Substitutions in a minibinder against a bacterial carrier domain-containing protein

Target, a carrier domain-containing protein from bacteria: MDNFGPVGVASPDHTGHDGPDLEPLRAQVRSQWVDVLEHDDFGDDEDFFDAGGNSLLVAEIMAALGAEFGVRVELRLFFAHPTVNELTGALAAHEAFKAAAR

Starting minibinder, 87 residues: SRLARAVLKKTQDMIYTAFWYVHKQHPYKEVGDKENFEAIRVKLAKLHELLKAYVKKNASLFTPQDLSIILAMIDEIGEDQKELAAN

Folding the sequences together gives this model.
Amino acid sequence: MDNFGPVGVASPDHTGHDGPDLEPLRAQVRSQWVDVLEHDDFGDDEDFFDAGGNSLLVAEIMAALGAEFGVRVELRLFFAHPTVNELTGALAAHEAFKAAAR
Amino acid sequence: SRLARAVLKKTQDMIYTAFWYVHKQHPYKEVGDKENFEAIRVKLAKLHELLKAYVKKNASLFTPQDLSIILAMIDEIGEDQKELAAN
């Protein structure tokens, strides 16, 4: 869940020039990181392992995300994209997510 | 215990390194760099065998939940090796 906040307006106007809004997916990815790390003191461009993660926690995150979206994603995807922002982009582009109904 | 924590940490580090080798092989395979691909493949194959032996030797030092996760990750590394070799 993204915290819009304190600026006094709901959100920036996106005008429709960009591709899909990835914020809902990013919020879900970040939520899983918070769950396994048990703190939220990290940025979305911070490396998971610098934030206190370990390789076994990767399995937990990827299982939870797979269950949430009804797909299975290879664990190696996390190790190639070890920040919230990178993993979000990789998941959004991943063929299993696009082909889940097939 | 102190020994169990050290064993878990080493296992986590070996798993991290193994997946890093899987990751590094993909660009080399895509561009046809056979020399660098093979160099990393050999390192990964050796690490995978060492990881399996280390976990088997120390199996009683893991919680059942951690051991289950570790074995699944070892299996996935094996599947990644097969996929890299086939394509």

The target site is mostly helical. It combines nonpolar residues (F49, L56, A59, L75, F79, A80) with polar and charged ones (S55, E60, R76, and the loop residues N54 and E74). The binder meets it with helices 1 and 3. All structures and binding effects here come from a computer model's assessment of the interface, and none is measured. Each candidate is made from, and compared with, the best design so far, called the parent sequence.

1. Binder H26, on helix 1, hydrogen-bonds to target R76 and rests against it. What is H26F predicted to do to binding? Result: It strengthens predicted binding, and H26F is carried forward. F26 gives up the hydrogen bond but still lies against R76. A larger aromatic face probably suits the arginine's flat guanidinium group and aliphatic stem.

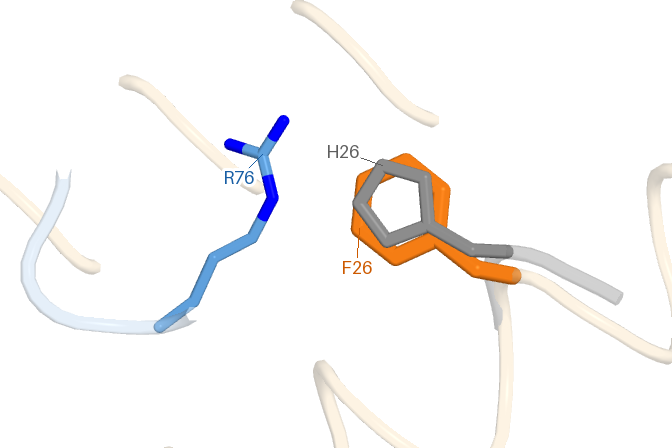
H26F beside target R76, with the old side chain in gray, the new one in orange and the target in blue. In every panel, a dashed line is a polar contact in that particular model; the text follows the consensus of the predictions, so the two can differ.

2. Binder H23, on helix 1, touches target A80. Is modelled binding impaired by H23V? Result: Yes, severely impaired in the model, so the parent sequence stays. The candidate cannot be placed reliably on the target, leaving no contacts to explain the loss.

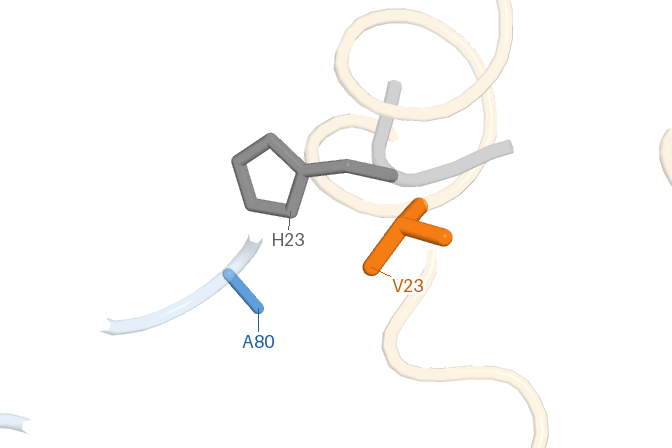
H23V with target A80.

3. Binder E76, on helix 3, forms a salt bridge with target R72, touches E74 and L75, and hydrogen-bonds to the L75 backbone. Would E76A be expected to give a better binder? Result: No, a far worse predicted binder, and E76 stays. A76 makes no lasting target contact, and the binder sits differently. The glutamate likely helps fix the orientation through polar contacts that a methyl group cannot make.

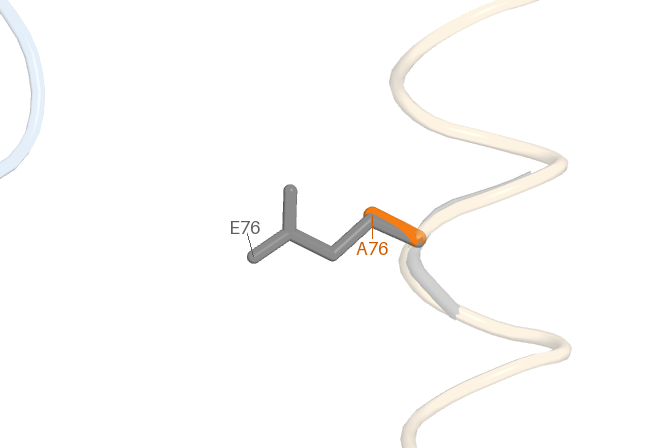
E76A, with the parent binder laid onto the candidate's pose.

4. Binder V22, on helix 1, lies against target R76. Does V22I leave predicted binding increased, decreased or unchanged? Result: Predicted binding is greatly decreased, and V22 stays. Although larger, I22 only grazes R76. The extra carbon may fit poorly in a space that suits valine.

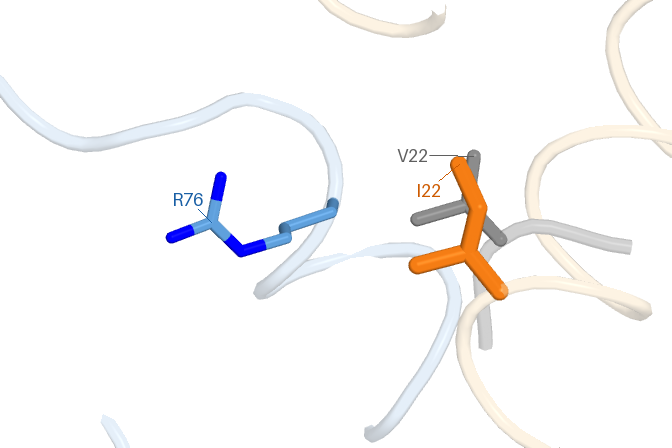
V22I with target R76.

5. Binder F19, on helix 1, nestles against target L75, R76 and F79. Is the F19D candidate a stronger binder in the model? Result: No, it is predicted to be much weaker and is set aside. No dependable pose emerges. Aspartate probably fails because it puts a short, charged group where a ring covered largely nonpolar surface.

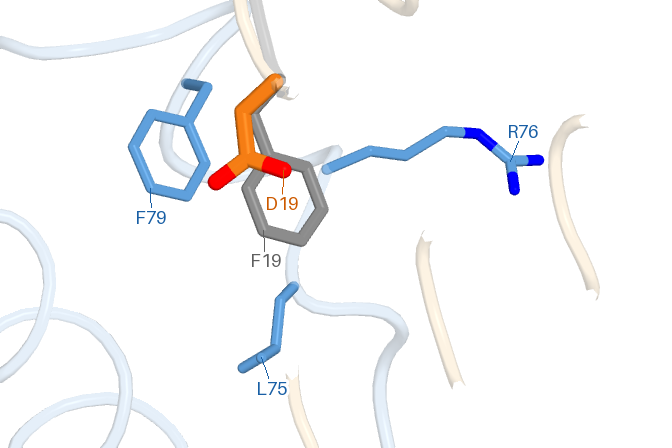
F19D laid onto the parent's pose, with target L75, R76 and F79.

6. Binder E83, on helix 3, forms a salt bridge with target R76. Is computed binding preserved in the E83D candidate? Result: Yes, essentially preserved in the model, and the parent sequence keeps E83. D83 makes the same salt bridge, and binder D80 comes into contact with R76. Either length of acidic side chain appears to serve.

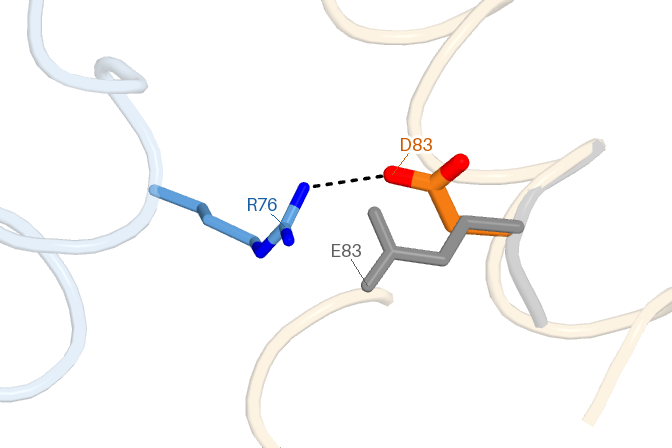
E83D with target R76.

7. Binder Y16, on helix 1, contacts target F49 and F79, while binder M73, on helix 3, spans target S55, L56, A59, L75 and F79. What does Y16R+M73L do to predicted binding? Result: It sharply weakens predicted binding, and neither substitution is kept. R16 retains only F49, and L73 only L75 and F79. New contacts from binder Q12 to target N54 and L56, and from binder D80 to target R76, do not compensate. Losing the aromatic ring or methionine's flexible reach could each be costly, but this candidate cannot separate them.

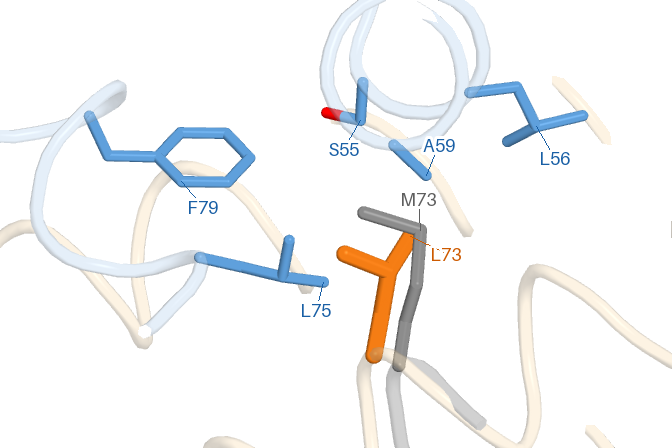
M73L with target S55, L56, A59, L75 and F79.

8. Binder W20, on helix 1, has no consistent contact with the target. Is modelled binding impaired by W20I? Result: Not at all; predicted binding is enhanced, and W20I joins the parent sequence. I20 just brushes target F79, which hardly explains the gain. Removing a bulky indole may let the neighboring side chains settle better.

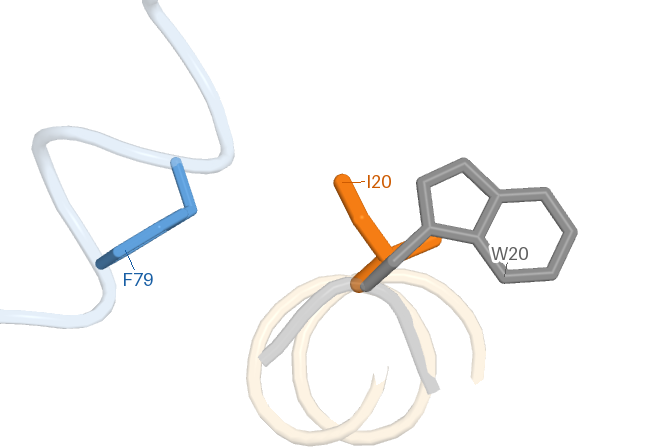
W20I with target F79.

9. Binder Q12, on helix 1, rests on target N54 and has a backbone hydrogen bond with S55. Would Q12L be expected to give a better binder? Result: No, a much worse one by prediction, so Q12 stays. L12 trades both contacts for target L56. Binder D66 and I70 lose touch with L56, and binder E76 loses its salt bridge to target R72. A nonpolar side chain may be a poor match for the polar N54 and S55 edge.

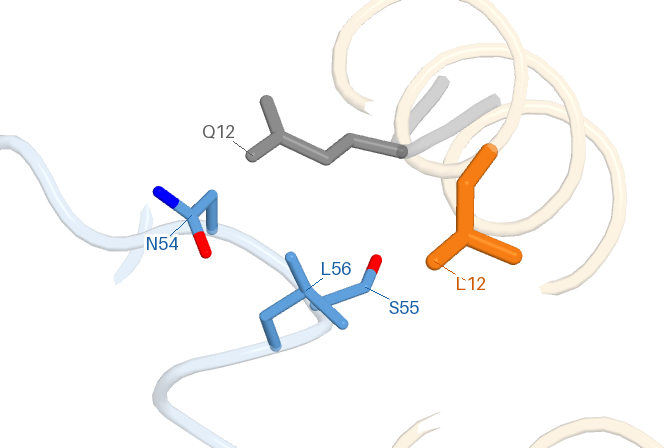
Q12L with target N54, S55 and L56.

10. With I20 now beside it, binder F19 still contacts target L75, R76 and F79. In this background, does F19D leave computed binding increased, decreased or unchanged? Result: Computed binding is greatly decreased, and F19 stays. Again the model finds no reliable placement, suggesting that the patch disfavors a small acid with either neighbor.

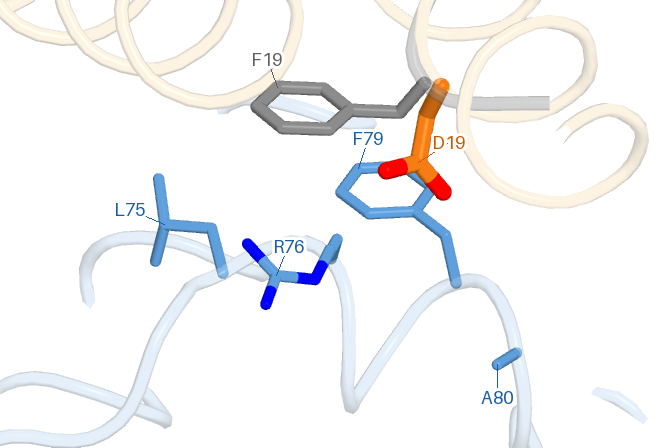
F19D laid onto the parent's pose, with target L75, R76, F79 and A80.

11. Binder Q12 contacts target N54 and S55 as before. Is the Q12T candidate predicted to be a stronger binder? Result: No, it is expected to bind about as well, and Q12 stays. T12 keeps the backbone hydrogen bond with S55 but leaves N54, so a small polar residue seems sufficient. Binder D66 and I70 again lose target L56, which suggests that this loss alone does not explain the Q12L result.

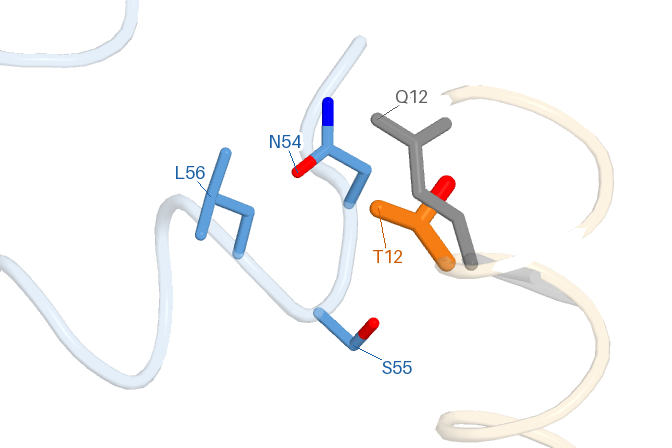
Q12T with target N54, S55 and L56.

12. Binder F19 covers target L75, R76 and F79, and binder E83 pairs with the charge of R76. Is modelled binding preserved in the F19Y+E83Q candidate? Result: No, predicted binding is reduced, and both substitutions are dropped. Y19 touches the same residues, while Q83 makes a hydrogen bond in place of the salt bridge. Binder M73 gains target F79, and binder E76 loses its salt bridge to target R72. The cost could come from the added hydroxyl, the missing charge or both.

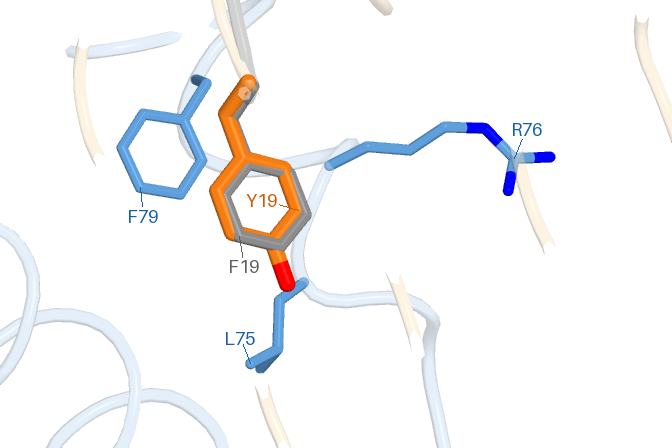
F19Y with target L75, R76 and F79.

13. Binder Q12 sits against target N54, with its backbone hydrogen bond to S55. What is Q12Y computed to do to binding? Result: It weakens predicted binding by a wide margin and is not kept. Y12 retains both contacts and adds target L56, so the contacts do not account for the drop. The rigid ring may be too bulky for this edge.

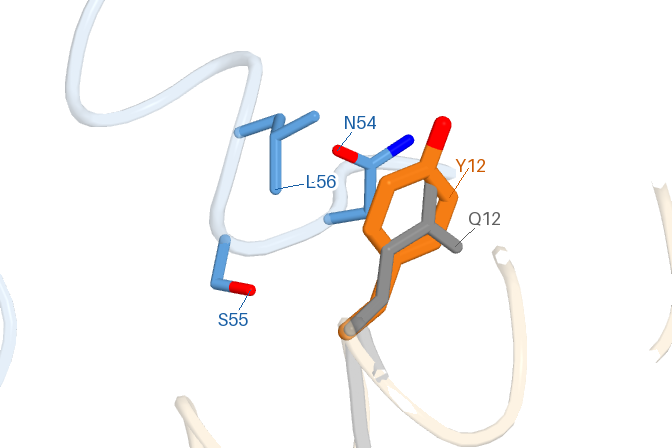
Q12Y with target N54, S55 and L56.

14. Binder Q12 meets target N54 and S55 from within helix 1. Is predicted binding impaired by Q12P? Result: Yes, heavily impaired in the model, and Q12 stays. The candidate has no trustworthy pose. Proline lacks a backbone amide hydrogen and tends to kink helices, so it plausibly distorts the segment facing S55.

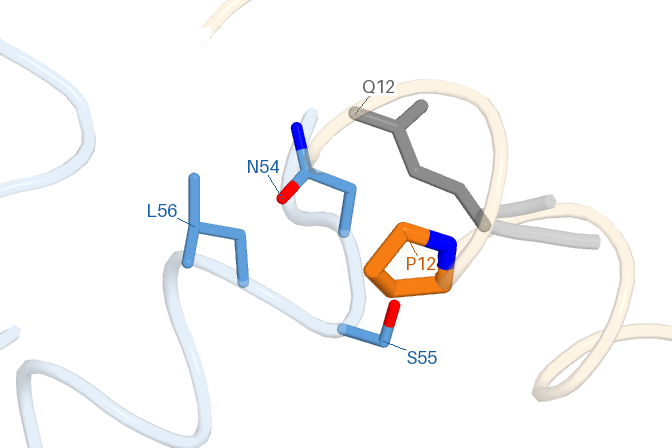
Q12P with target N54, S55 and L56.

15. Binder Y16 lies against the rings of target F49 and F79. Would Y16Q be expected to give a better binder? Result: No, a far worse predicted binder, so Y16 stays. Q16 still reaches both phenylalanines. The difference probably lies in the quality of contact, since a flexible polar amide offers them less nonpolar surface than a ring does.

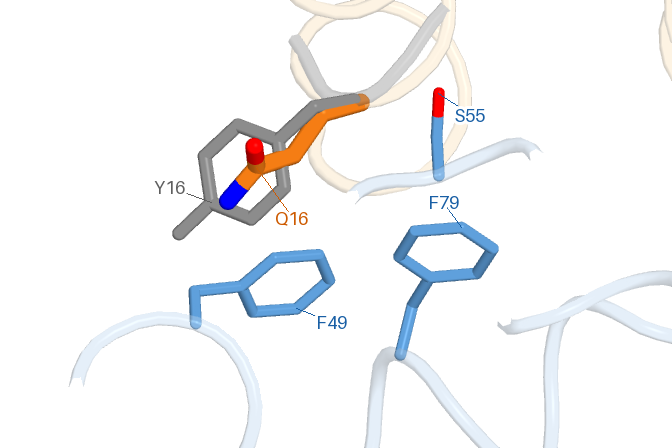
Y16Q with target F49, S55 and F79.

16. Binder L8, on helix 1, makes only glancing contact with target L56. Does L8F leave modelled binding increased, decreased or unchanged? Result: Modelled binding is sharply decreased, and L8 stays. F8 presses against L56, and binder Q12 gains hydrogen bonds and packing with target S55. These added contacts leave the loss unexplained, though Q12Y also brings a ring to L56 and fares badly.

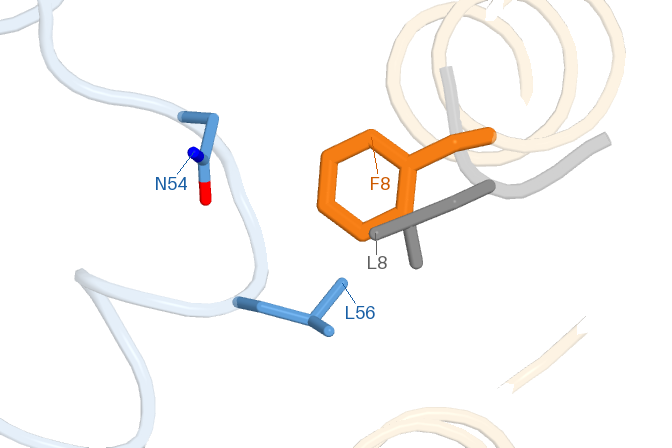
L8F with target N54 and L56.

17. Binder H23 touches target A80, while binder Q65, on helix 3, has no stable target contact. Is predicted binding preserved in the H23V+Q65K candidate? Result: Preserved and improved in the model, and both substitutions are kept. V23 contacts target F79 and A80, K65 forms a salt bridge with target E60, and binder M73 gains F79. The new charge pair is a plausible contributor. However, H23V alone was tried before W20I entered the parent sequence, so valine may also fit better beside I20, and neither substitution can take sole credit.

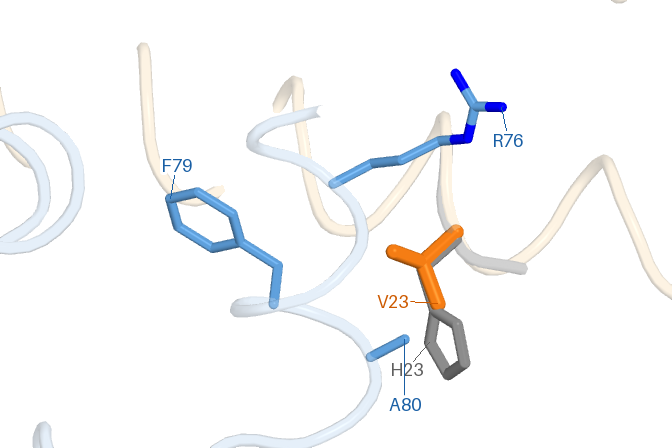
H23V with target R76, F79 and A80.

The best design overall is candidate 17, which carries W20I+H23V+H26F+Q65K. It is predicted to bind far better than the start, with a confidently modelled interface.

Final sequence: SRLARAVLKKTQDMIYTAFIYVVKQFPYKEVGDKENFEAIRVKLAKLHELLKAYVKKNASLFTPKDLSIILAMIDEIGEDQKELAAN

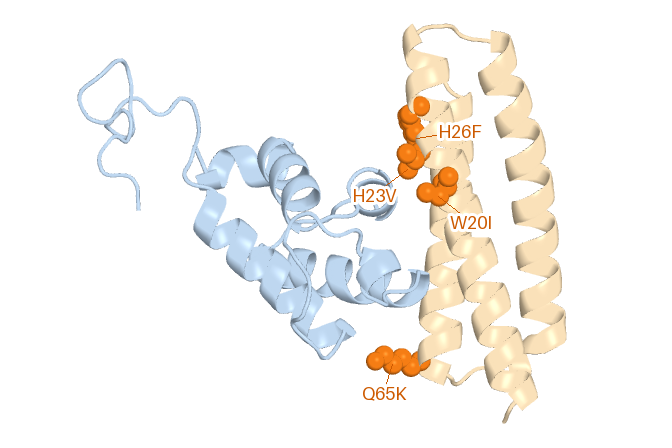
The final complex, with the target in pale blue, the binder in pale orange and the side chains that differ from the start as orange spheres.

For this target, the predictions favor a nonpolar center, with binder aromatics Y16 and F19 over target F49, L75 and F79. Binder M73 reaches across the site, and I69 and I70 cover target L56, although none of these three is tested alone. Around target R76, the predictions favor valine at binder position 22 and phenylalanine at 26, with either acid at 83 and D80 adding a further salt bridge. Binder E76 appears to anchor the pose at the target's L75 backbone, a contact that persists in the final design even though the R72 salt bridge does not.

At the edges, the predictions favor a polar residue of modest size at binder position 12 (glutamine or threonine), isoleucine over tryptophan at 20, and V23 together with a K65 that faces target E60. They disfavor aspartate at 19, glutamine at 16, alanine at 76, extra bulk at 8 or 22, and leucine, tyrosine or proline at 12, as well as the pairs Y16R+M73L and F19Y+E83Q.